The target is kinesin light chain from Bdelloidea: MGNYPKAFSYYGKALEIRQQSLPSNHPDLASSYNNIGFVHNDMGNYPEALSLHEKVLKIRQQSLPSNHRDLAQSYNNIGLVHENMGIYSKARTFYERAIQIAQQSLSSNHPKLQMLRNNLERVKNK

The starting binder is an antibody Fv, numbered sequentially along each chain: VH: QVQLVQSGAEVKKPGASVKVSCKASGYNFDDLDINWMRQAPGQGLEWMGWISSIYDKITYADKFQGRVTFTLDTSISTAYMELSRLRSDDTAVYYCARNFALSLNEGLAKWGQGTLVTVSS VL: DVVMTQSPLSLPVTLGQPASISCRSSQSVTKFKGVNLLHWYLQKPGQSPQLLIYLVSTRYWGVPDRFSGSGSGTDFTLKISRVEAEDVGVYYCMQTAQRPNTFGQGTKLEIK

The two are predicted to dock like this:
């Protein structure tokens, strides 16, 4: 796969199909925005990555319980973009929020919670 | 199928304004990401700017700053371009186009059919 | 503004023969992590432009593989390996690395 252009081709087509049949707050549209946001982040287009991940967060906040794992994922994804931008104070804030949400449903030694803690540890001394 | 359908041709006098509409049809969504271009008769394409409710941003090309206004009505999936203080050299076909994958970085995948605006005294 | 210069501006081609169109930018169109933000469009007679190739070399969905793109930095090329009658029209390159986005002047491809 040719990295970013082929990823955009695949996810962009999926988005168009979903936009034809789903309302704007549908979880599958949030997943499409999330996937496109990751491509932007990997490519170094951080402003567009943030915009898409923030849109995903907004959709999920409106449709999911406050302790839902997908909310924690969205906060973590925004944290990852801020970390790549070198804005470590914001990355820390978003990782802490992701941990706070994930702790409400996961055991203290759960692998996903440990991953979030590793993310926080990576940025907290910066 | 996703389509961008523009309003019909207009004839205007110098000094007037024109407002061109661009309706996205063929699917149900309320977020728009629309570029505006124009093409004078027998000439090439010129980018006028961009408006996006997804990125919450408007950008006008400097040449048109102060004369052009982009607006969106996401409830009816429609974008508008209004160009004021028209001159004869504003005679052109005006196009709306939608970005591929919600980003200008990938080019303009869907184009409206064009709207001829003729400015004559 | 980034000036995009195409050559040739007029390109008569015999059916079945190759065609090559050059696009040169006045400044680098490389941005982010080395991404060249250069795209190609075809405007067939009487039609709106259509996207052919984005990000230098990636064919948009449905574009035949006889179309290919290459280049980096400031120098880019669109090639058609075997010109067909349906390829007639005006070809434009466009950069999206710096605002305002800008197009080349166009290359009119005709069958001679």

All structures and binding effects described here are computed predictions, not measurements.

The first variant changes H:glutamate 106 to glycine (H: and L: mark the binder's heavy and light chains; target residues carry no prefix). This CDR-H3 glutamate rests against Phe8. Predicted engagement of the target intensifies greatly, and the variant becomes the parent sequence. The glycine makes no stable contact and H:Ala101 leaves Phe8, but H:Tyr55 gains a hydrogen bond to Glu48. Removing a carboxylate from beside an aromatic ring probably spares the cost of burying a charge.

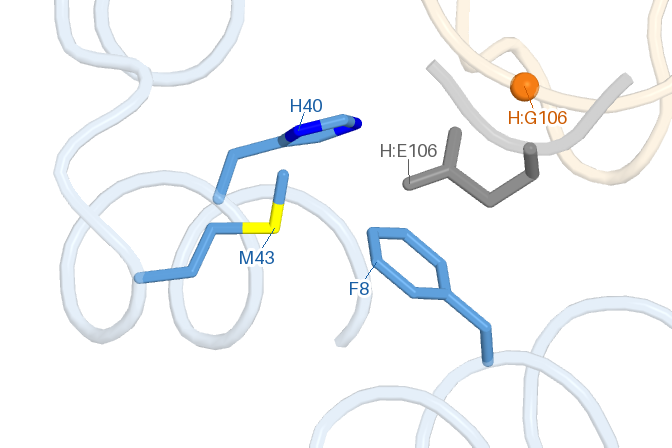
H:Glutamate 106 (gray) to glycine (orange), with target Phe8, His40 and Met43 in blue. These views use one predicted model apiece and draw its polar contacts as dashes; a bond that most other predictions lack is treated as absent in the text.

Changing H:leucine 102 to phenylalanine enlarges a CDR-H3 side chain that lies against Leu15 and Tyr33. The substitution is predicted to be neutral for binding and is not kept. The ring retains both partners and reaches Gln19, but light-chain contacts lost at Tyr4 and Met43 may offset this.

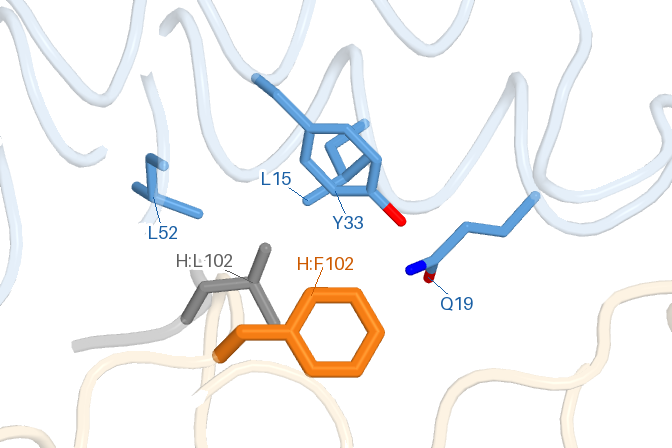
H:Leucine 102 to phenylalanine, with target Leu15, Gln19 and Tyr33.

In CDR-H1, H:phenylalanine 29 to tyrosine adds a hydroxyl to a ring touching Gln19, Ser24 and Tyr33. Modelled binding gets worse, so the parent sequence stands. The tyrosine holds none of these contacts, suggesting that the site accommodates the longer, more polar ring poorly.

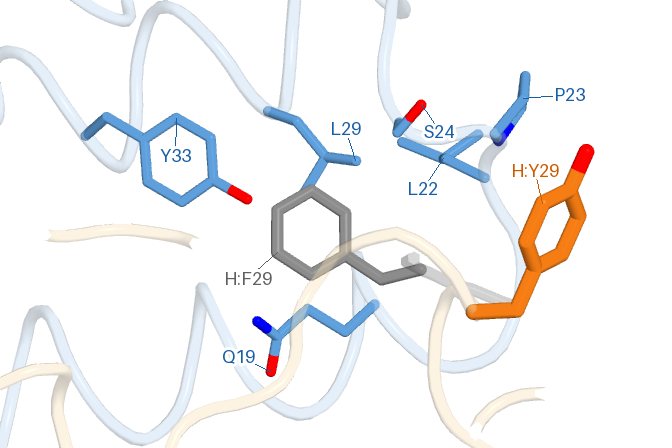
H:Phenylalanine 29 to tyrosine, with target Gln19, Ser24 and Tyr33.

Substituting H:asparagine 105 to proline alters a CDR-H3 residue that only grazes Asn45 and Glu48. The computed interaction is greatly weakened, and the variant is set aside. Proline finds no lasting partner, the binder shifts on the target, and Glu48 loses its hydrogen bonds to H:Tyr55 and the H:Leu104 backbone. Proline's restricted backbone probably distorts the loop.

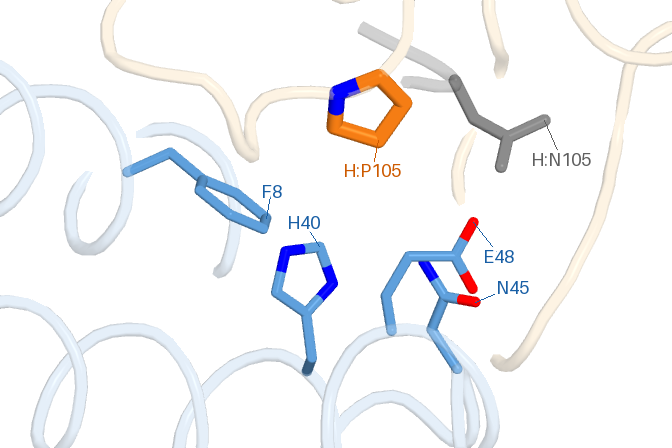
H:Asparagine 105 to proline, with target Asn45 and Glu48.

The change of H:asparagine 28 to threonine falls where the CDR-H1 backbone hydrogen-bonds to that of Gln19. Predicted engagement wanes, and asparagine is retained. Threonine bonds to the Leu22 backbone instead, while contacts elsewhere with Gly44 and Glu48 lapse. The branched side chain may reseat the loop at the expense of these distant contacts.

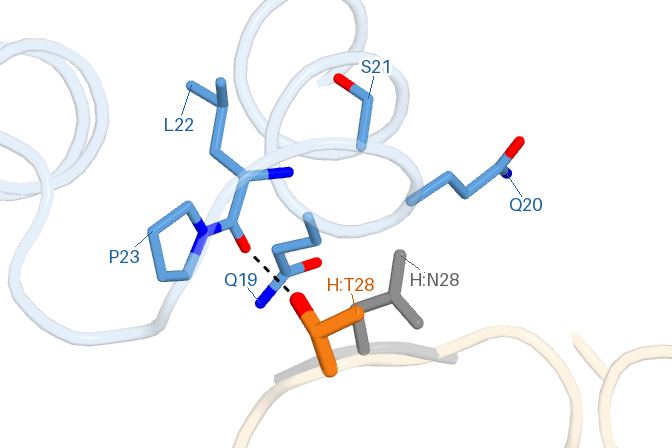
H:Asparagine 28 to threonine, with target Gln19 and Leu22.

In CDR-H3, H:phenylalanine 100 to leucine removes a ring lying along a target helix at Phe8, Ser9, Gly12 and Glu16. Applied to this binder, the substitution is predicted to be detrimental and is dropped. Leucine merely brushes Phe8. A broad ring seems better able to cover the shallow surface that Gly12 leaves open.

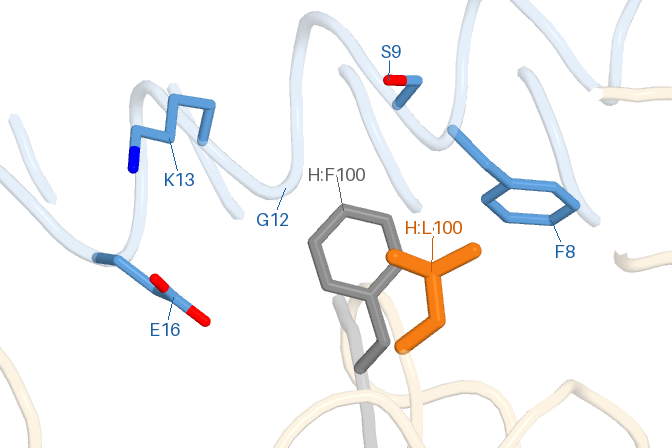
H:Phenylalanine 100 to leucine, with target Phe8, Ser9, Gly12 and Glu16.

At the base of CDR-H3, H:arginine 98 to glutamine shortens a residue that hydrogen-bonds to Gln19. Binding is expected to get worse, and arginine stays. Glutamine has no consistent target contact, and the backbone bond between H:Asn28 and Gln19 also disappears. Although it can form hydrogen bonds, glutamine probably lacks the necessary reach.

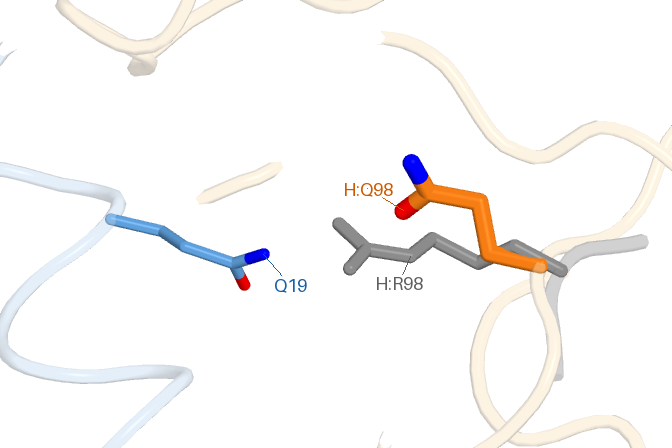
H:Arginine 98 to glutamine, with target Gln19.

Changing H:phenylalanine 29 to threonine takes away the ring that meets Gln19, Ser24 and Tyr33. In this variant the modelled interaction is preserved, and the parent sequence is unchanged. Threonine still touches Gln19, and its backbone hydrogen-bonds to that of Leu22. This may compensate for the lost packing, whereas tyrosine offers no replacement contact.

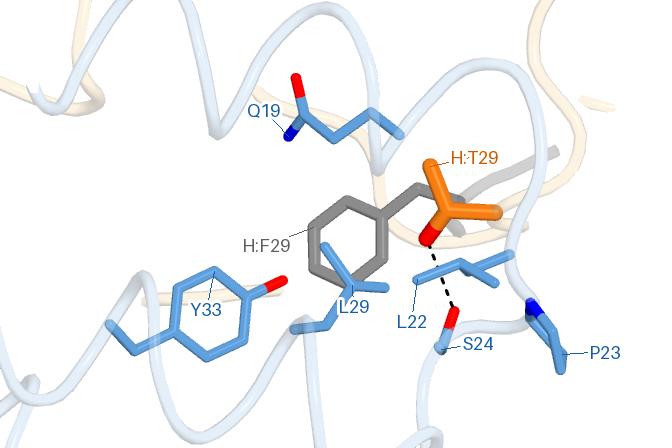
H:Phenylalanine 29 to threonine, with target Gln19, Leu22, Ser24 and Tyr33.

In CDR-L2, L:threonine 58 to glutamate places a charge on a residue that contacts only Pro5. Predicted engagement intensifies, and this variant becomes the parent sequence. Glutamate keeps Pro5, extends to Lys6 and Ser9, and forms a salt bridge with Lys6. Its length and complementary charge probably explain the gain, perhaps helped by new CDR-H3 packing against Phe8 and Lys13.

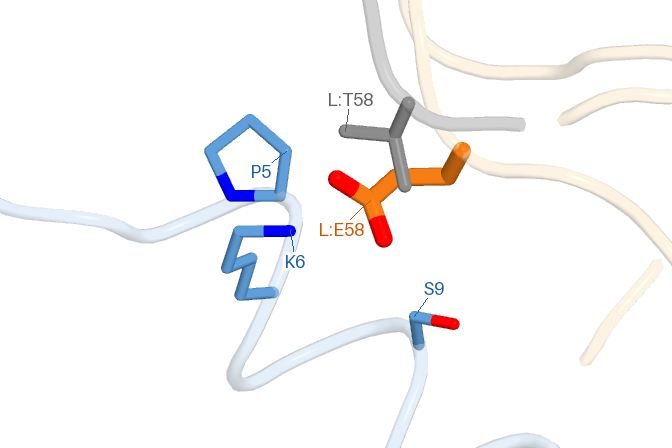
L:Threonine 58 to glutamate, with target Pro5, Lys6 and Ser9.

The substitution H:isoleucine 54 to leucine reshapes a CDR-H2 side chain in marginal contact with Ser51, Leu52 and Lys55. It is predicted to be neutral and is not carried forward. Leucine settles against Lys55, while H:Leu104 loses its packing with Glu48. So loose a site apparently does little to distinguish the two isomers.

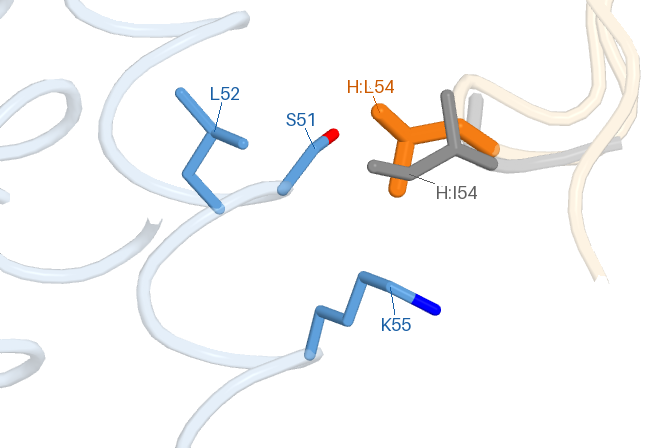
H:Isoleucine 54 to leucine, with target Ser51, Leu52 and Lys55.

In CDR-H3, H:serine 103 to lysine replaces a small residue that touches Phe8 and hydrogen-bonds to Glu48. Computed binding gets much worse, so serine remains. Lysine forms a salt bridge with Glu48, but both this position and H:Phe100 lose Phe8. The long side chain probably disrupts more packing than the charge pair can repay.

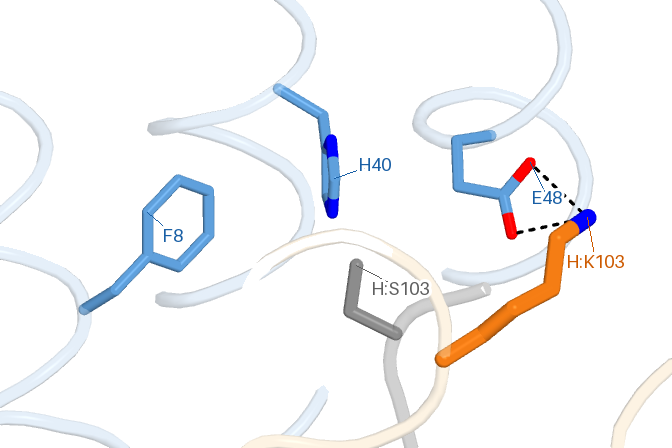
H:Serine 103 to lysine, with target Phe8, His40 and Glu48.

Changing H:asparagine 105 to isoleucine removes an amide that, in the current parent sequence, hydrogen-bonds to Glu48. The predicted interaction is preserved, and the substitution is not adopted. Isoleucine lies against Phe8, His40 and Met43, apparently trading a polar contact for nonpolar packing of similar value without the backbone constraint of proline.

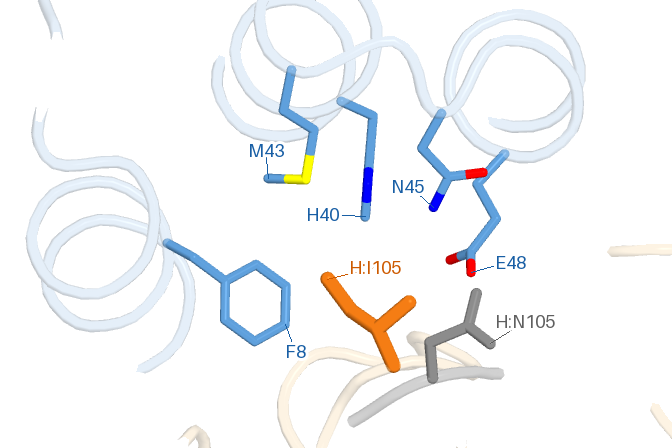
H:Asparagine 105 to isoleucine, with target Phe8, His40, Met43 and Glu48.

In CDR-L1, L:glycine 34 to glutamate adds a side chain at a position with no regular target contact. Modelled engagement persists essentially unchanged, and glycine is kept. The glutamate likewise finds no partner, which probably leaves its charge with little to contribute.

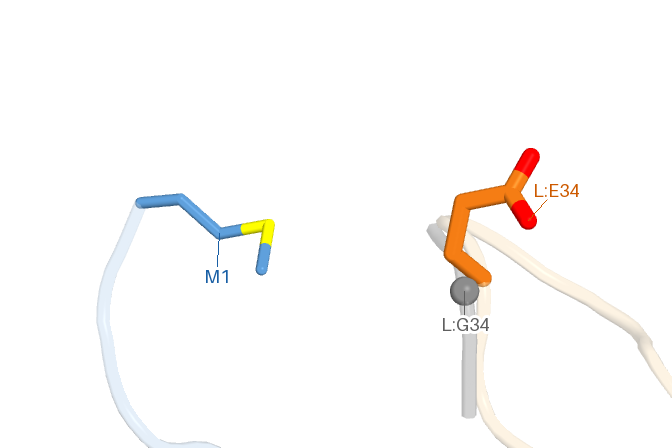
L:Glycine 34 to glutamate, with target Met1.

The substitution H:alanine 101 to leucine adds bulk where CDR-H3 meets Phe8. It is predicted to be strongly detrimental to binding and is discarded. Leucine still touches Phe8, but H:Phe100 loses Phe8 and Ser9, and H:Ser103 also leaves Phe8. The larger residue appears to crowd its neighbours off the helix.

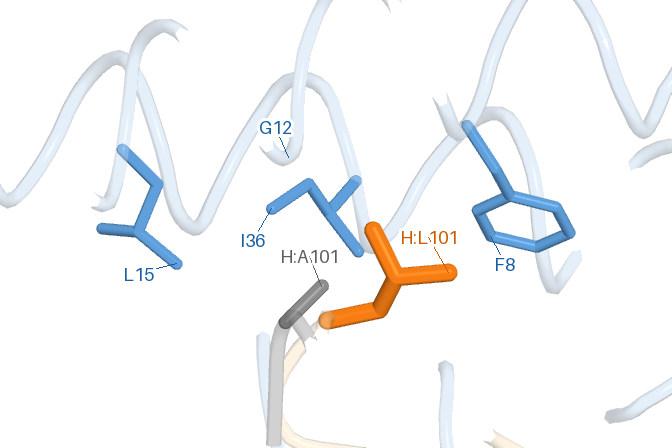
H:Alanine 101 to leucine, with target Phe8, Gly12, Leu15 and Ile36.

In CDR-L1, L:phenylalanine 32 to glycine deletes a ring covering the target loop at Gly44 and Asn45. Expected binding gets much worse, and the parent sequence stands. Glycine only skims Met43, and Glu48 loses hydrogen bonds to H:Tyr55, H:Ser103 and the H:Leu104 backbone. The ring may therefore brace the heavy-chain contacts as well as supplying its own.

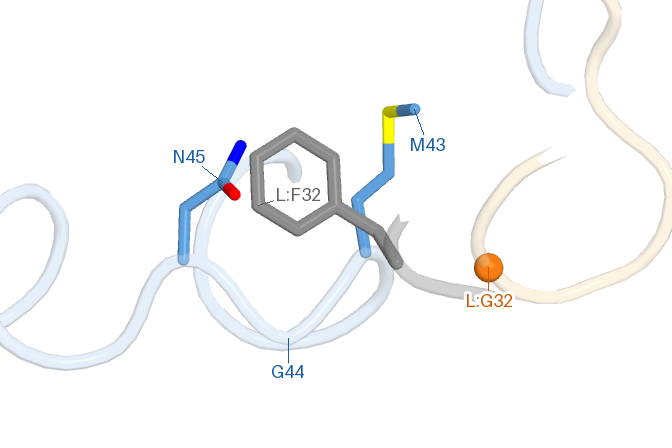
L:Phenylalanine 32 to glycine, with target Met43, Gly44 and Asn45.

Changing L:leucine 55 to histidine puts a polar ring where CDR-L2 rests on Pro5 and Phe8. The computed interaction is weakened, so leucine is retained. Histidine touches the same residues, and the contacts alone do not clearly explain the decline. This nonpolar patch may simply favor an aliphatic partner.

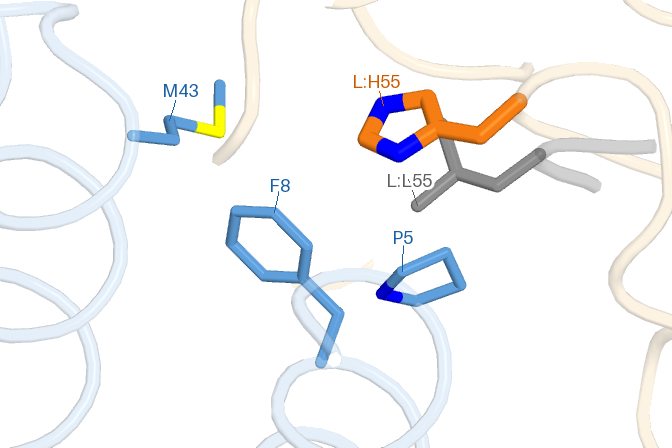
L:Leucine 55 to histidine, with target Pro5, Phe8 and Met43.

The substitution H:asparagine 105 to leucine again replaces the amide bonded to Glu48. Predicted engagement persists at about the same level, and asparagine stays. Like isoleucine, leucine meets Phe8, His40 and Met43, supporting the inference that packing can stand in for this hydrogen bond.

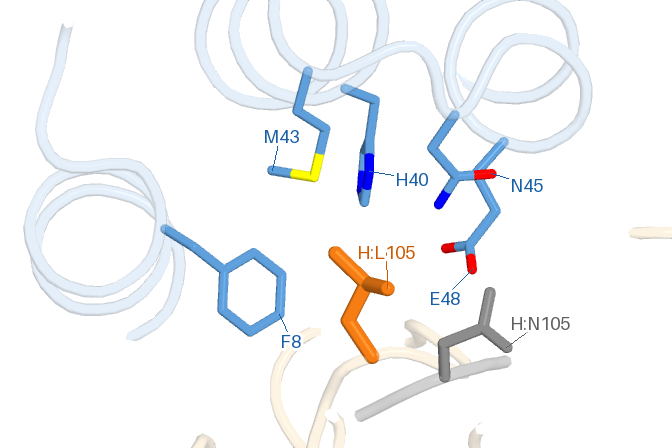
H:Asparagine 105 to leucine, with target Phe8, His40, Met43 and Glu48.

The best-ranked design combines H:glutamate 106 to glycine with L:threonine 58 to glutamate and is predicted to bind far better than the starting Fv: VH: QVQLVQSGAEVKKPGASVKVSCKASGYNFDDLDINWMRQAPGQGLEWMGWISSIYDKITYADKFQGRVTFTLDTSISTAYMELSRLRSDDTAVYYCARNFALSLNGGLAKWGQGTLVTVSS VL: DVVMTQSPLSLPVTLGQPASISCRSSQSVTKFKGVNLLHWYLQKPGQSPQLLIYLVSERYWGVPDRFSGSGSGTDFTLKISRVEAEDVGVYYCMQTAQRPNTFGQGTKLEIK

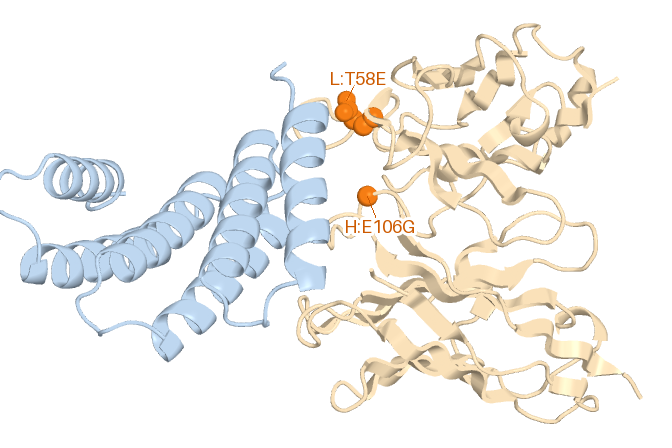
The final complex, with the target in pale blue, the binder in pale orange and the substituted residues as orange spheres.

The predictions favor a binder that fits closely around target Phe8 and its helix, with an aromatic ring at H:100, small residues at H:101 and H:103, glycine rather than glutamate at H:106, and a nonpolar side chain at L:55. Around this core, they favor an acid at L:58 to pair with Lys6, a long hydrogen-bond donor at H:98 to reach Gln19, asparagine over threonine at H:28, and a ring at L:32 over Gly44 and Asn45. Glu48 is held by hydrogen bonds from H:Tyr55, H:Ser103 and the H:Leu104 backbone, while H:105 accepts either asparagine or a branched nonpolar residue. The predictions disfavor proline at H:105, tyrosine at H:29, loss of the rings at H:100 or L:32, and added bulk at H:101 or H:103, even where it brings a salt bridge.